# Reading a minibinder interface on a PepSY domain protein

A phenylalanine sits on a strand of the PepSY domain-containing protein from Halothiobacillus, its aromatic ring set in a stretch of leucines and lysines. Facing it is a 94-residue minibinder with two main helices.

Target sequence: MRLRYFFIGLTAAFMSTAAQAGPQCTQEPRSAWMPADKVLAKATQEVPKLKLFKVTDGNCFEIYGWGQAGEKLEIYYHPVTGEVVKRGSW

Starting binder: SREEQFRENLEQLDIYQANIRRTKRIMREILRKLATVKRGRKQVKADKELSEAKAAELLAELRTIRNELQAAYAQNVSYLSFFQRKARQTAALL

Predicted complex (target, then binder):
């Protein structure tokens, strides 16, 4: 039965609600998110040497890199507002 | 020093190239999911045991999923463009 409606096979891949290790930012559809180039422009001002950019399971923009003084930075941005949700180090 | 800067630029280039590879992998995964959605829509349309109301409900859910996947793909095109630009800029420093 379930294999005949292929959409059941999609739920585990991108609609996962399993244990998440980071902050939860939004459940808004991606059409409501700010453009990624604007987020990356803002992020590179704070983190000029970028290591990794990803979208988290909690639907945050997550940035790893090195700050102006070489300090290791991990910053989460809210994808709708562009505001910082969490700051840390890696 | 010039040697330290060269080494730092090589390491930074490797990082950007790794992000390019990761982004391309994600884009391929999205395309596979879009193909699965397309097959699912065909299967719902062909299912003669579904009521018209239930078929419409399932197709609307699949359309929402397709729209989200298409938006995610477009976002990853932007990420790819950013990392490709950074890689070119870094390579020019070598």
């Amino acid at each position: 039965m379930r294999l005949r409606y292929f959409f059941i096979g999609l739920t585990a891949a991108f609609m996962s609600t399993a244990a998440q290790a980071g902050p939860q930012c939004t459940q808004e559809p991606r059409s409501a998110w700010m453009p990624a180039d604007k987020v990356l422009a803002k992020a590179t001002q704070e983190v000029p040497k970028l290591k990794l950019f990803k979208v988290t399971d909690g639907n945050c923009f997550e940035i790893y890199g090195w700050g102006q003084a070489g300090e290791k930075l991990e910053i989460y941005y809210h994808p709708v507002t562009g505001e910082v949700v969490k700051r840390g180090s890696w | 020093s010039r040697e330290e800067q060269f080494r730092e630029n090589l390491e930074q280039l490797d990082i950007y190239q790794a992000n390019i590879r990761r982004t391309k992998r994600i884009m391929r995964e999205i395309l596979r999911k879009l193909a699965t959605v397309k097959r699912g829509r065909k299967q719902v349309k062909a299912d003669k045991e579904l009521s018209e109301a239930k078929a419409a409900e399932l197709l609307a859910e699949l359309r929402t999923i397709r729209n989200e996947l298409q938006a995610a793909y477009a976002q990853n095109v932007s990420y790819l463009s950013f990392f490709q630009r950074k890689a070119r800029q870094t390579a020019a420093l070598l």

All structures here are generated by a model, and every effect on binding is predicted from them, with nothing measured. Each trial makes one change to the binder and is compared with the parent sequence, meaning the best design up to that point.

## Q12N

What happens when a glutamine in the binder's first helix is shortened by one carbon? Q12N scores below the parent sequence and is dropped. Q12 hydrogen-bonds to the backbone of target L50, and asparagine may be too short to do the same. The variant's placement is uncertain, so this remains an inference.

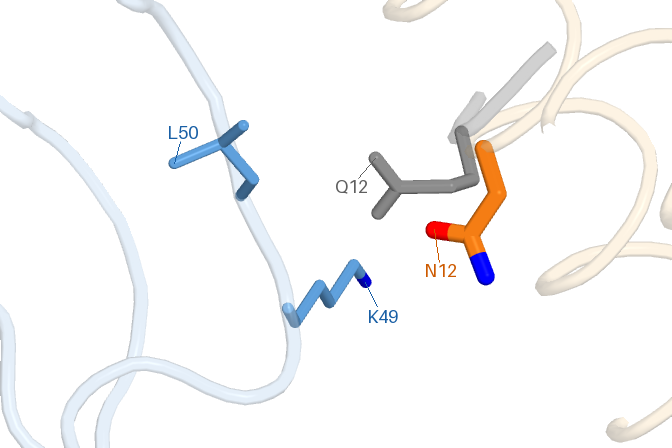
Q12N is shown with the old side chain in gray, the new one in orange, and target K49 and L50 in blue. In every panel, a dashed line is a polar contact in that particular model; the discussion ignores those that don't recur across predictions.

## Y79T

Can threonine stand in for a tyrosine in the second helix? Y79T scores far above the parent sequence and takes its place. Tyrosine touches target A36, F53 and V55, whereas threonine keeps only F53, the strand's phenylalanine. Binder E68 loses its salt bridge to target R30, but binder Q75 gains hydrogen bonds to the backbone of target M34 and A36. Removing the ring may let the helix settle closer.

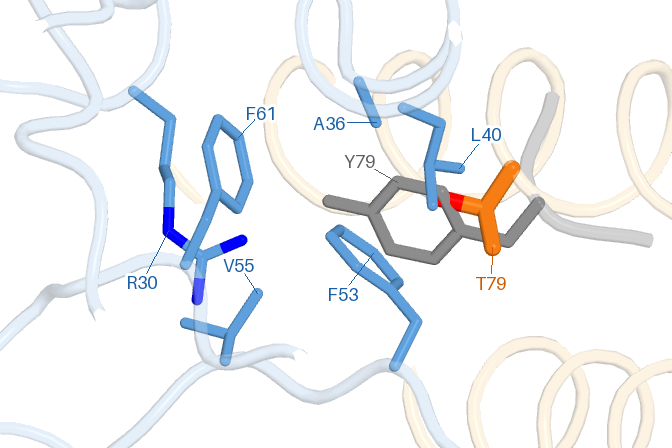
Y79T is shown among target residues including A36, F53 and V55.

## N19Y

How does the first helix take to a new aromatic ring? N19Y scores far below the parent sequence, so asparagine stays. Its hydrogen bond to the backbone of target K51 gives way to a backbone bond and packing at target F53. Binder I15 also leaves target K51 and W66 for L50, suggesting that the ring displaces the helix.

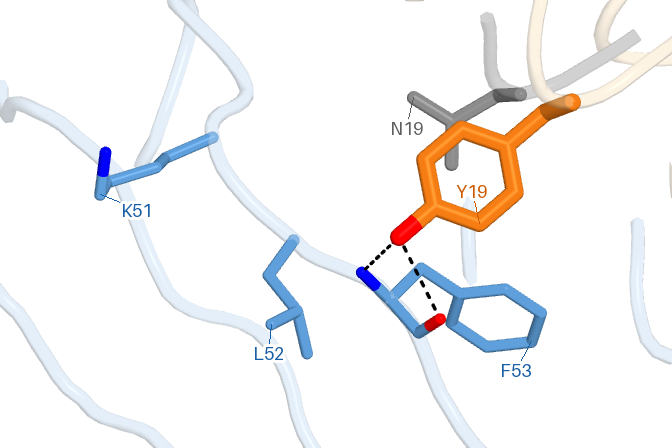
N19Y appears beside target K51, L52 and F53.

## T79A

What if position 79 shrinks to alanine? T79A scores about level with the parent sequence, which keeps its threonine. Both side chains touch target F53, so threonine's hydroxyl seems to add little.

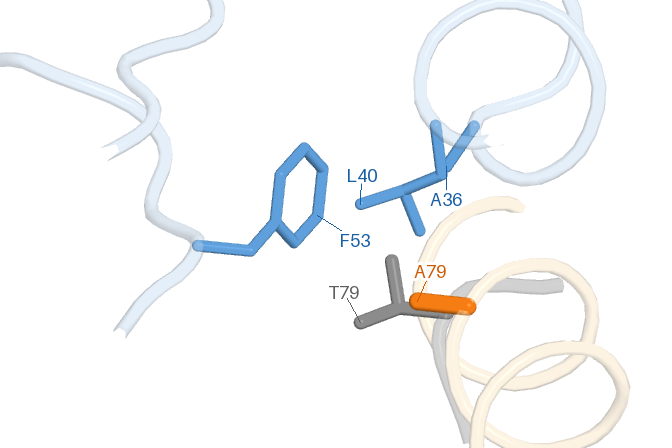
T79A is drawn with target A36, L40 and F53.

## T79F

Does a ring without a hydroxyl suit this position? T79F scores far below the parent sequence and is discarded. Threonine rests against target F53, while the variant cannot be placed reliably. With tyrosine also faring poorly, ring size is the likely problem.

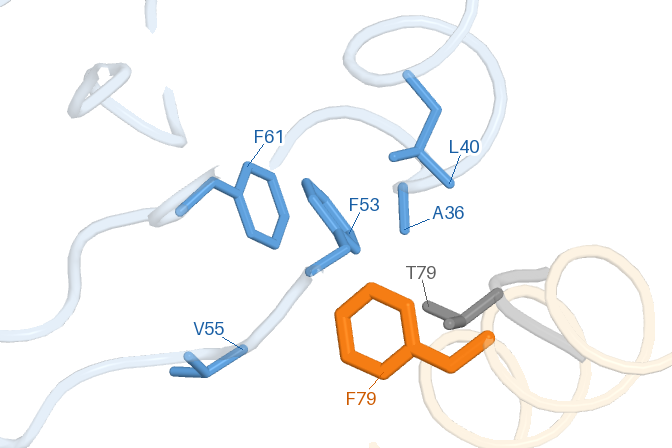
T79F is shown near target A36, L40, F53, V55 and F61.

## T79D

What about a small, negatively charged side chain? T79D lands far below the parent sequence, with no dependable model of the complex, and threonine remains. Aspartate would probably have to shed water to sit against target F53, with little to compensate its charge.

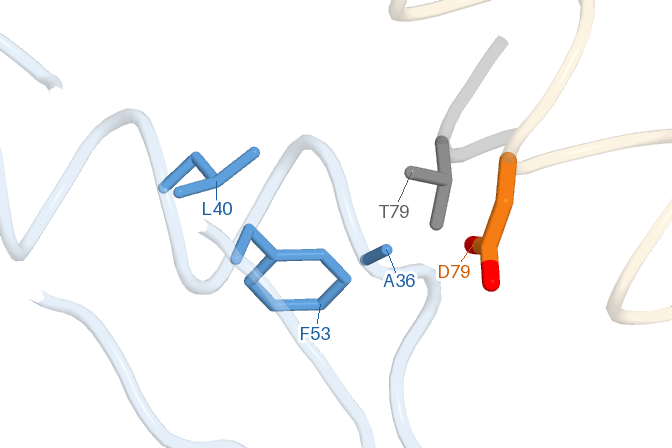
T79D appears with target A36, L40 and F53.

## Q75E

Can an acid replace an amide one turn away? Q75E scores about the same as the parent sequence and is not adopted. Glutamine's hydrogen bonds to the backbone of target M34 and A36 are exchanged for packing against A36 and F61. The gains and losses may roughly cancel.

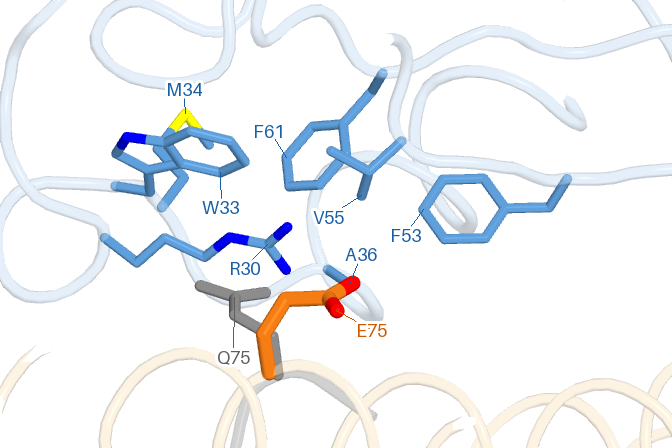
Q75E is shown among target residues including M34, A36 and F61.

## F82R

How does arginine fare in place of a second-helix phenylalanine? F82R scores far below the parent sequence and is set aside. The ring of F82 lies against target D37, L40, T44 and L50. The variant has no trustworthy pose, but a flexible, charged side chain probably fits this largely nonpolar patch poorly, even with an aspartate nearby.

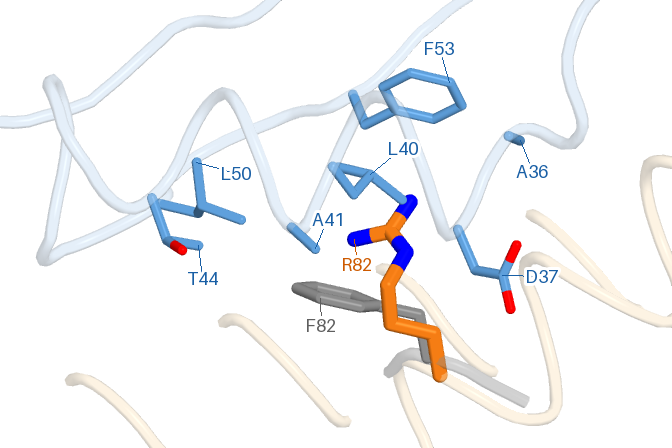
F82R is laid onto the earlier design's pose, with target residues including D37, L40, T44 and L50.

## Q75W

What does tryptophan do at position 75? Q75W scores below the parent sequence, so glutamine stays. The ring touches target W33, P35, A36, F53, V55 and F61, and a hydrogen bond to the M34 backbone survives. However, the bond to target A36 disappears, as does the one between binder N19 and target K51. The extra surface may come at the expense of fit elsewhere.

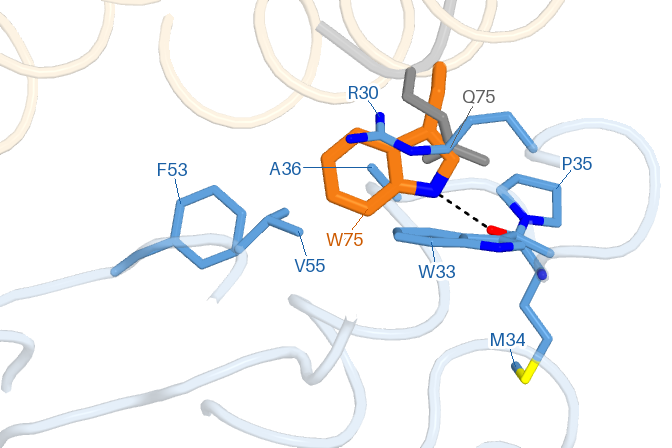
Q75W is drawn among target residues including W33, M34, P35 and A36.

## R22Q

Does it matter if a first-helix arginine becomes neutral? R22Q comes in below the parent sequence and is not kept. Arginine only grazes target L52, F53 and K54, and glutamine makes no lasting contact. Such faint contacts do not explain the drop.

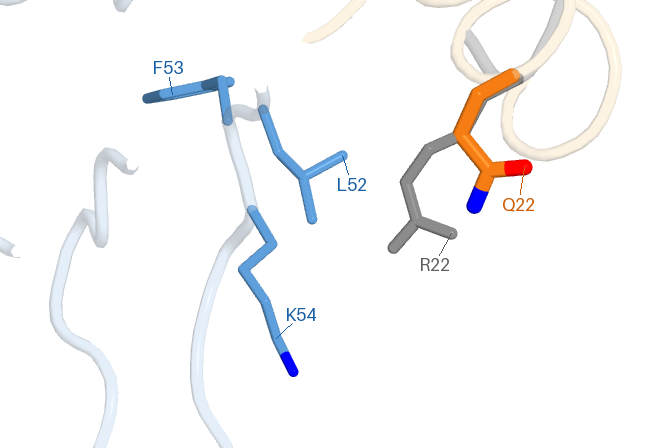
R22Q appears beside target L52, F53 and K54.

## T79I

How does isoleucine compare with threonine? T79I scores above the parent sequence and is carried forward. It keeps the contact with target F53 and adds A36, while binder E68 gains packing against target R30. Isoleucine branches like threonine but is entirely nonpolar, so it plausibly fills the space without the crowding of a ring.

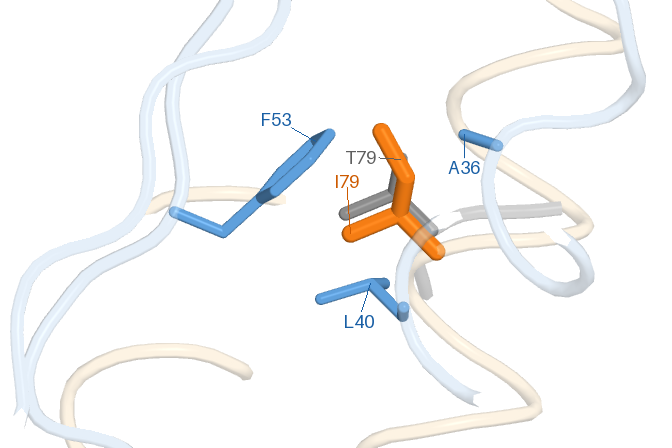
T79I is shown with target A36, L40 and F53.

## V44W

What follows when a valine late in the first helix becomes tryptophan? V44W scores far below the parent sequence, and valine is retained. V44 has no consistent target contact at this stage and the variant's pose is unresolved, so the contacts offer no explanation.

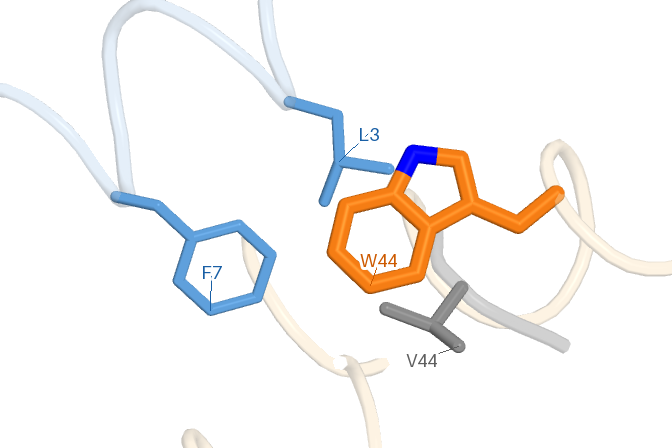
V44W is overlaid on the earlier design's pose beside target L3 and F7.

## E68Q

Can a second-helix glutamate give up its charge? E68Q falls far below the parent sequence and is dropped. Glutamate lies against target R30 and hydrogen-bonds to its backbone, whereas glutamine touches target F14 instead. Binder F83 also loses contact with target L40. A carboxylate is a stronger hydrogen-bond acceptor than an amide, which may help hold this stretch in position.

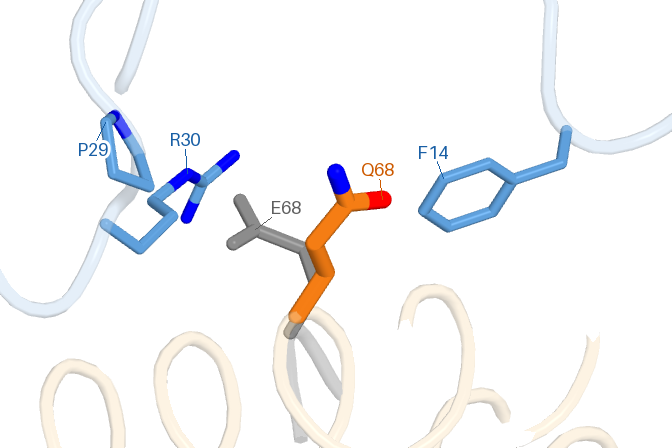
E68Q is drawn with target F14, P29 and R30.

## K54E

What does reversing a charge early in the second helix do? K54E scores above the parent sequence and replaces it. Lysine has no steady partner, and glutamate merely brushes target M1. The larger differences lie elsewhere: binder D47 forms a salt bridge with target R4, while binder Q43 and V44 engage target Y5. Less positive charge here may ease the approach of the target's arginine-bearing N-terminus.

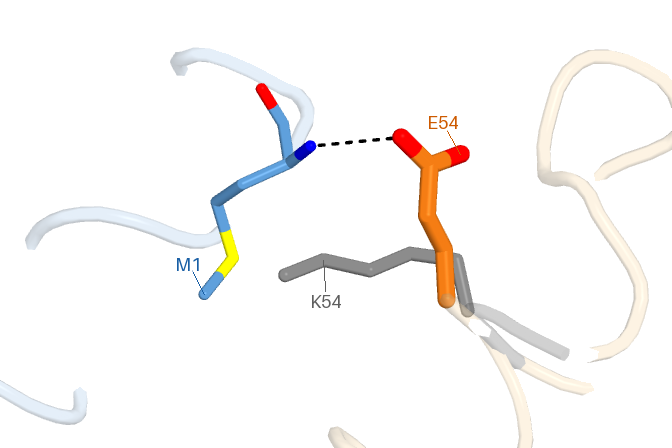
K54E appears next to target M1.

## T36M

Does a longer, more hydrophobic side chain at position 36 make a difference? T36M scores roughly even with the parent sequence, which stays as it is. Threonine has no persistent target contact by now, and methionine only skims target F7 and L10, apparently too lightly to matter.

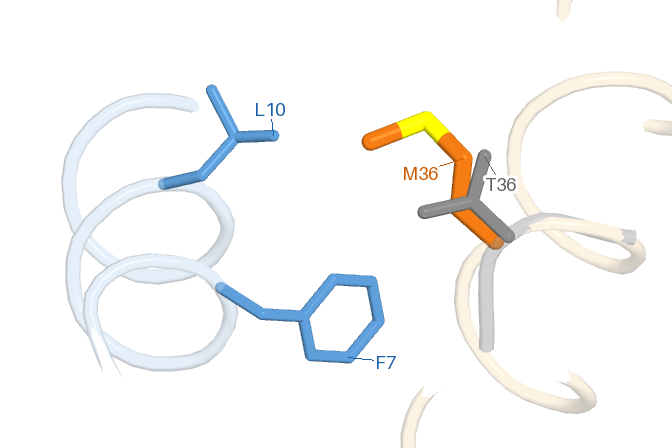
T36M is shown beside target F7 and L10.

## Q43F

How does phenylalanine do in place of glutamine near the end of the first helix? Q43F scores far below the parent sequence and is discarded. Q43 hydrogen-bonds to target Y5 through its own backbone, which phenylalanine could also do in principle. The ring might disturb the local fit, but without a reliable pose the cause stays open.

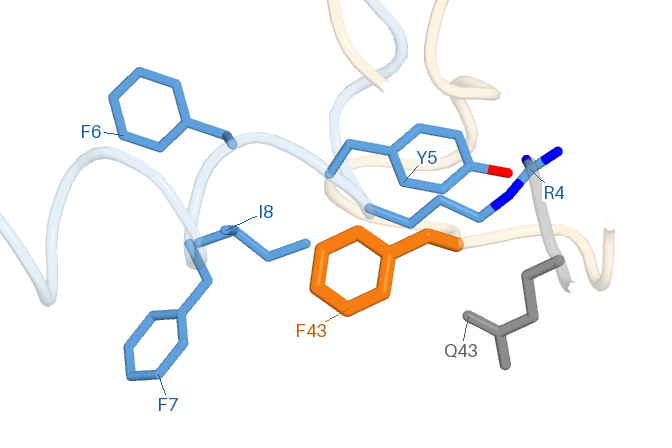
Q43F is laid onto the earlier design's pose alongside target R4, Y5, F6, F7 and I8.

## Q12E

What if position 12 keeps its length but gains a charge? Q12E scores below the parent sequence, leaving glutamine in place. Both residues touch target K49, but glutamate loses the hydrogen bond to the backbone of target L50. Far away, binder Q43 and E49 lose bonds to target Y5 and R2. Glutamate lacks glutamine's donor group, so together with Q12N this suggests that both reach and a donor matter.

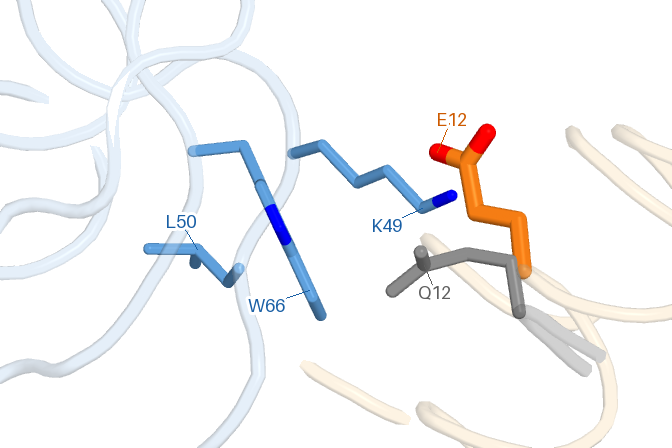
Q12E is drawn with target K49, L50 and W66.

## I79N

Can asparagine substitute for the isoleucine? I79N scores far below the parent sequence and is not adopted. Isoleucine nestles against target A36 and F53, while the variant finds no convincing placement. As with aspartate, burying a strongly polar group here is probably costly.

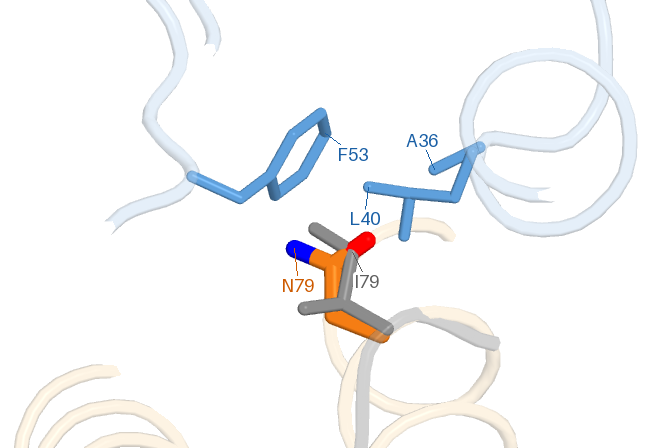
I79N appears with target A36, L40 and F53.

## Y79I+K54E

The best design overall is Y79I+K54E, with position 79 reaching isoleucine by way of threonine. It scores far above the starting binder, and its interface is predicted with confidence.

Final binder: SREEQFRENLEQLDIYQANIRRTKRIMREILRKLATVKRGRKQVKADKELSEAEAAELLAELRTIRNELQAAYAQNVSILSFFQRKARQTAALL

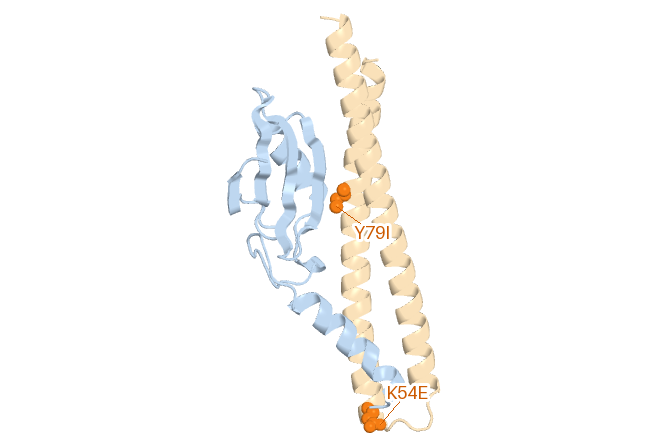
The whole final complex shows the target in pale blue and the binder in pale orange, with the side chains of Y79I+K54E as orange spheres.

## What this target wants from a binder

The predictions favor nonpolar side chains of carefully matched size around target F53. Binder position 79 does best with isoleucine, accepts threonine or alanine, and fares poorly with aromatic rings, aspartate or asparagine. One turn along, a ring is welcome: binder F82 covers target L40, T44 and L50 and is strongly preferred to arginine. Binder F83 and I15 add further packing, though neither is varied here.

Around that patch, the favored designs hydrogen-bond to the target's backbone. That means glutamine at binder position 12 for target L50, asparagine at 19 for target K51 and F53, and glutamate at 68 for target R30. Binder Q75 bonds to target M34 and A36, though glutamate does about as well there.

Near the target's N-terminus, the predictions prefer glutamate to lysine at binder position 54. They also favor keeping binder R22 despite its sparse contacts, and avoiding the aromatic replacements tried at binder positions 19, 43, 44 and 75. On this target, a side chain that touches more residues does not necessarily improve predicted binding.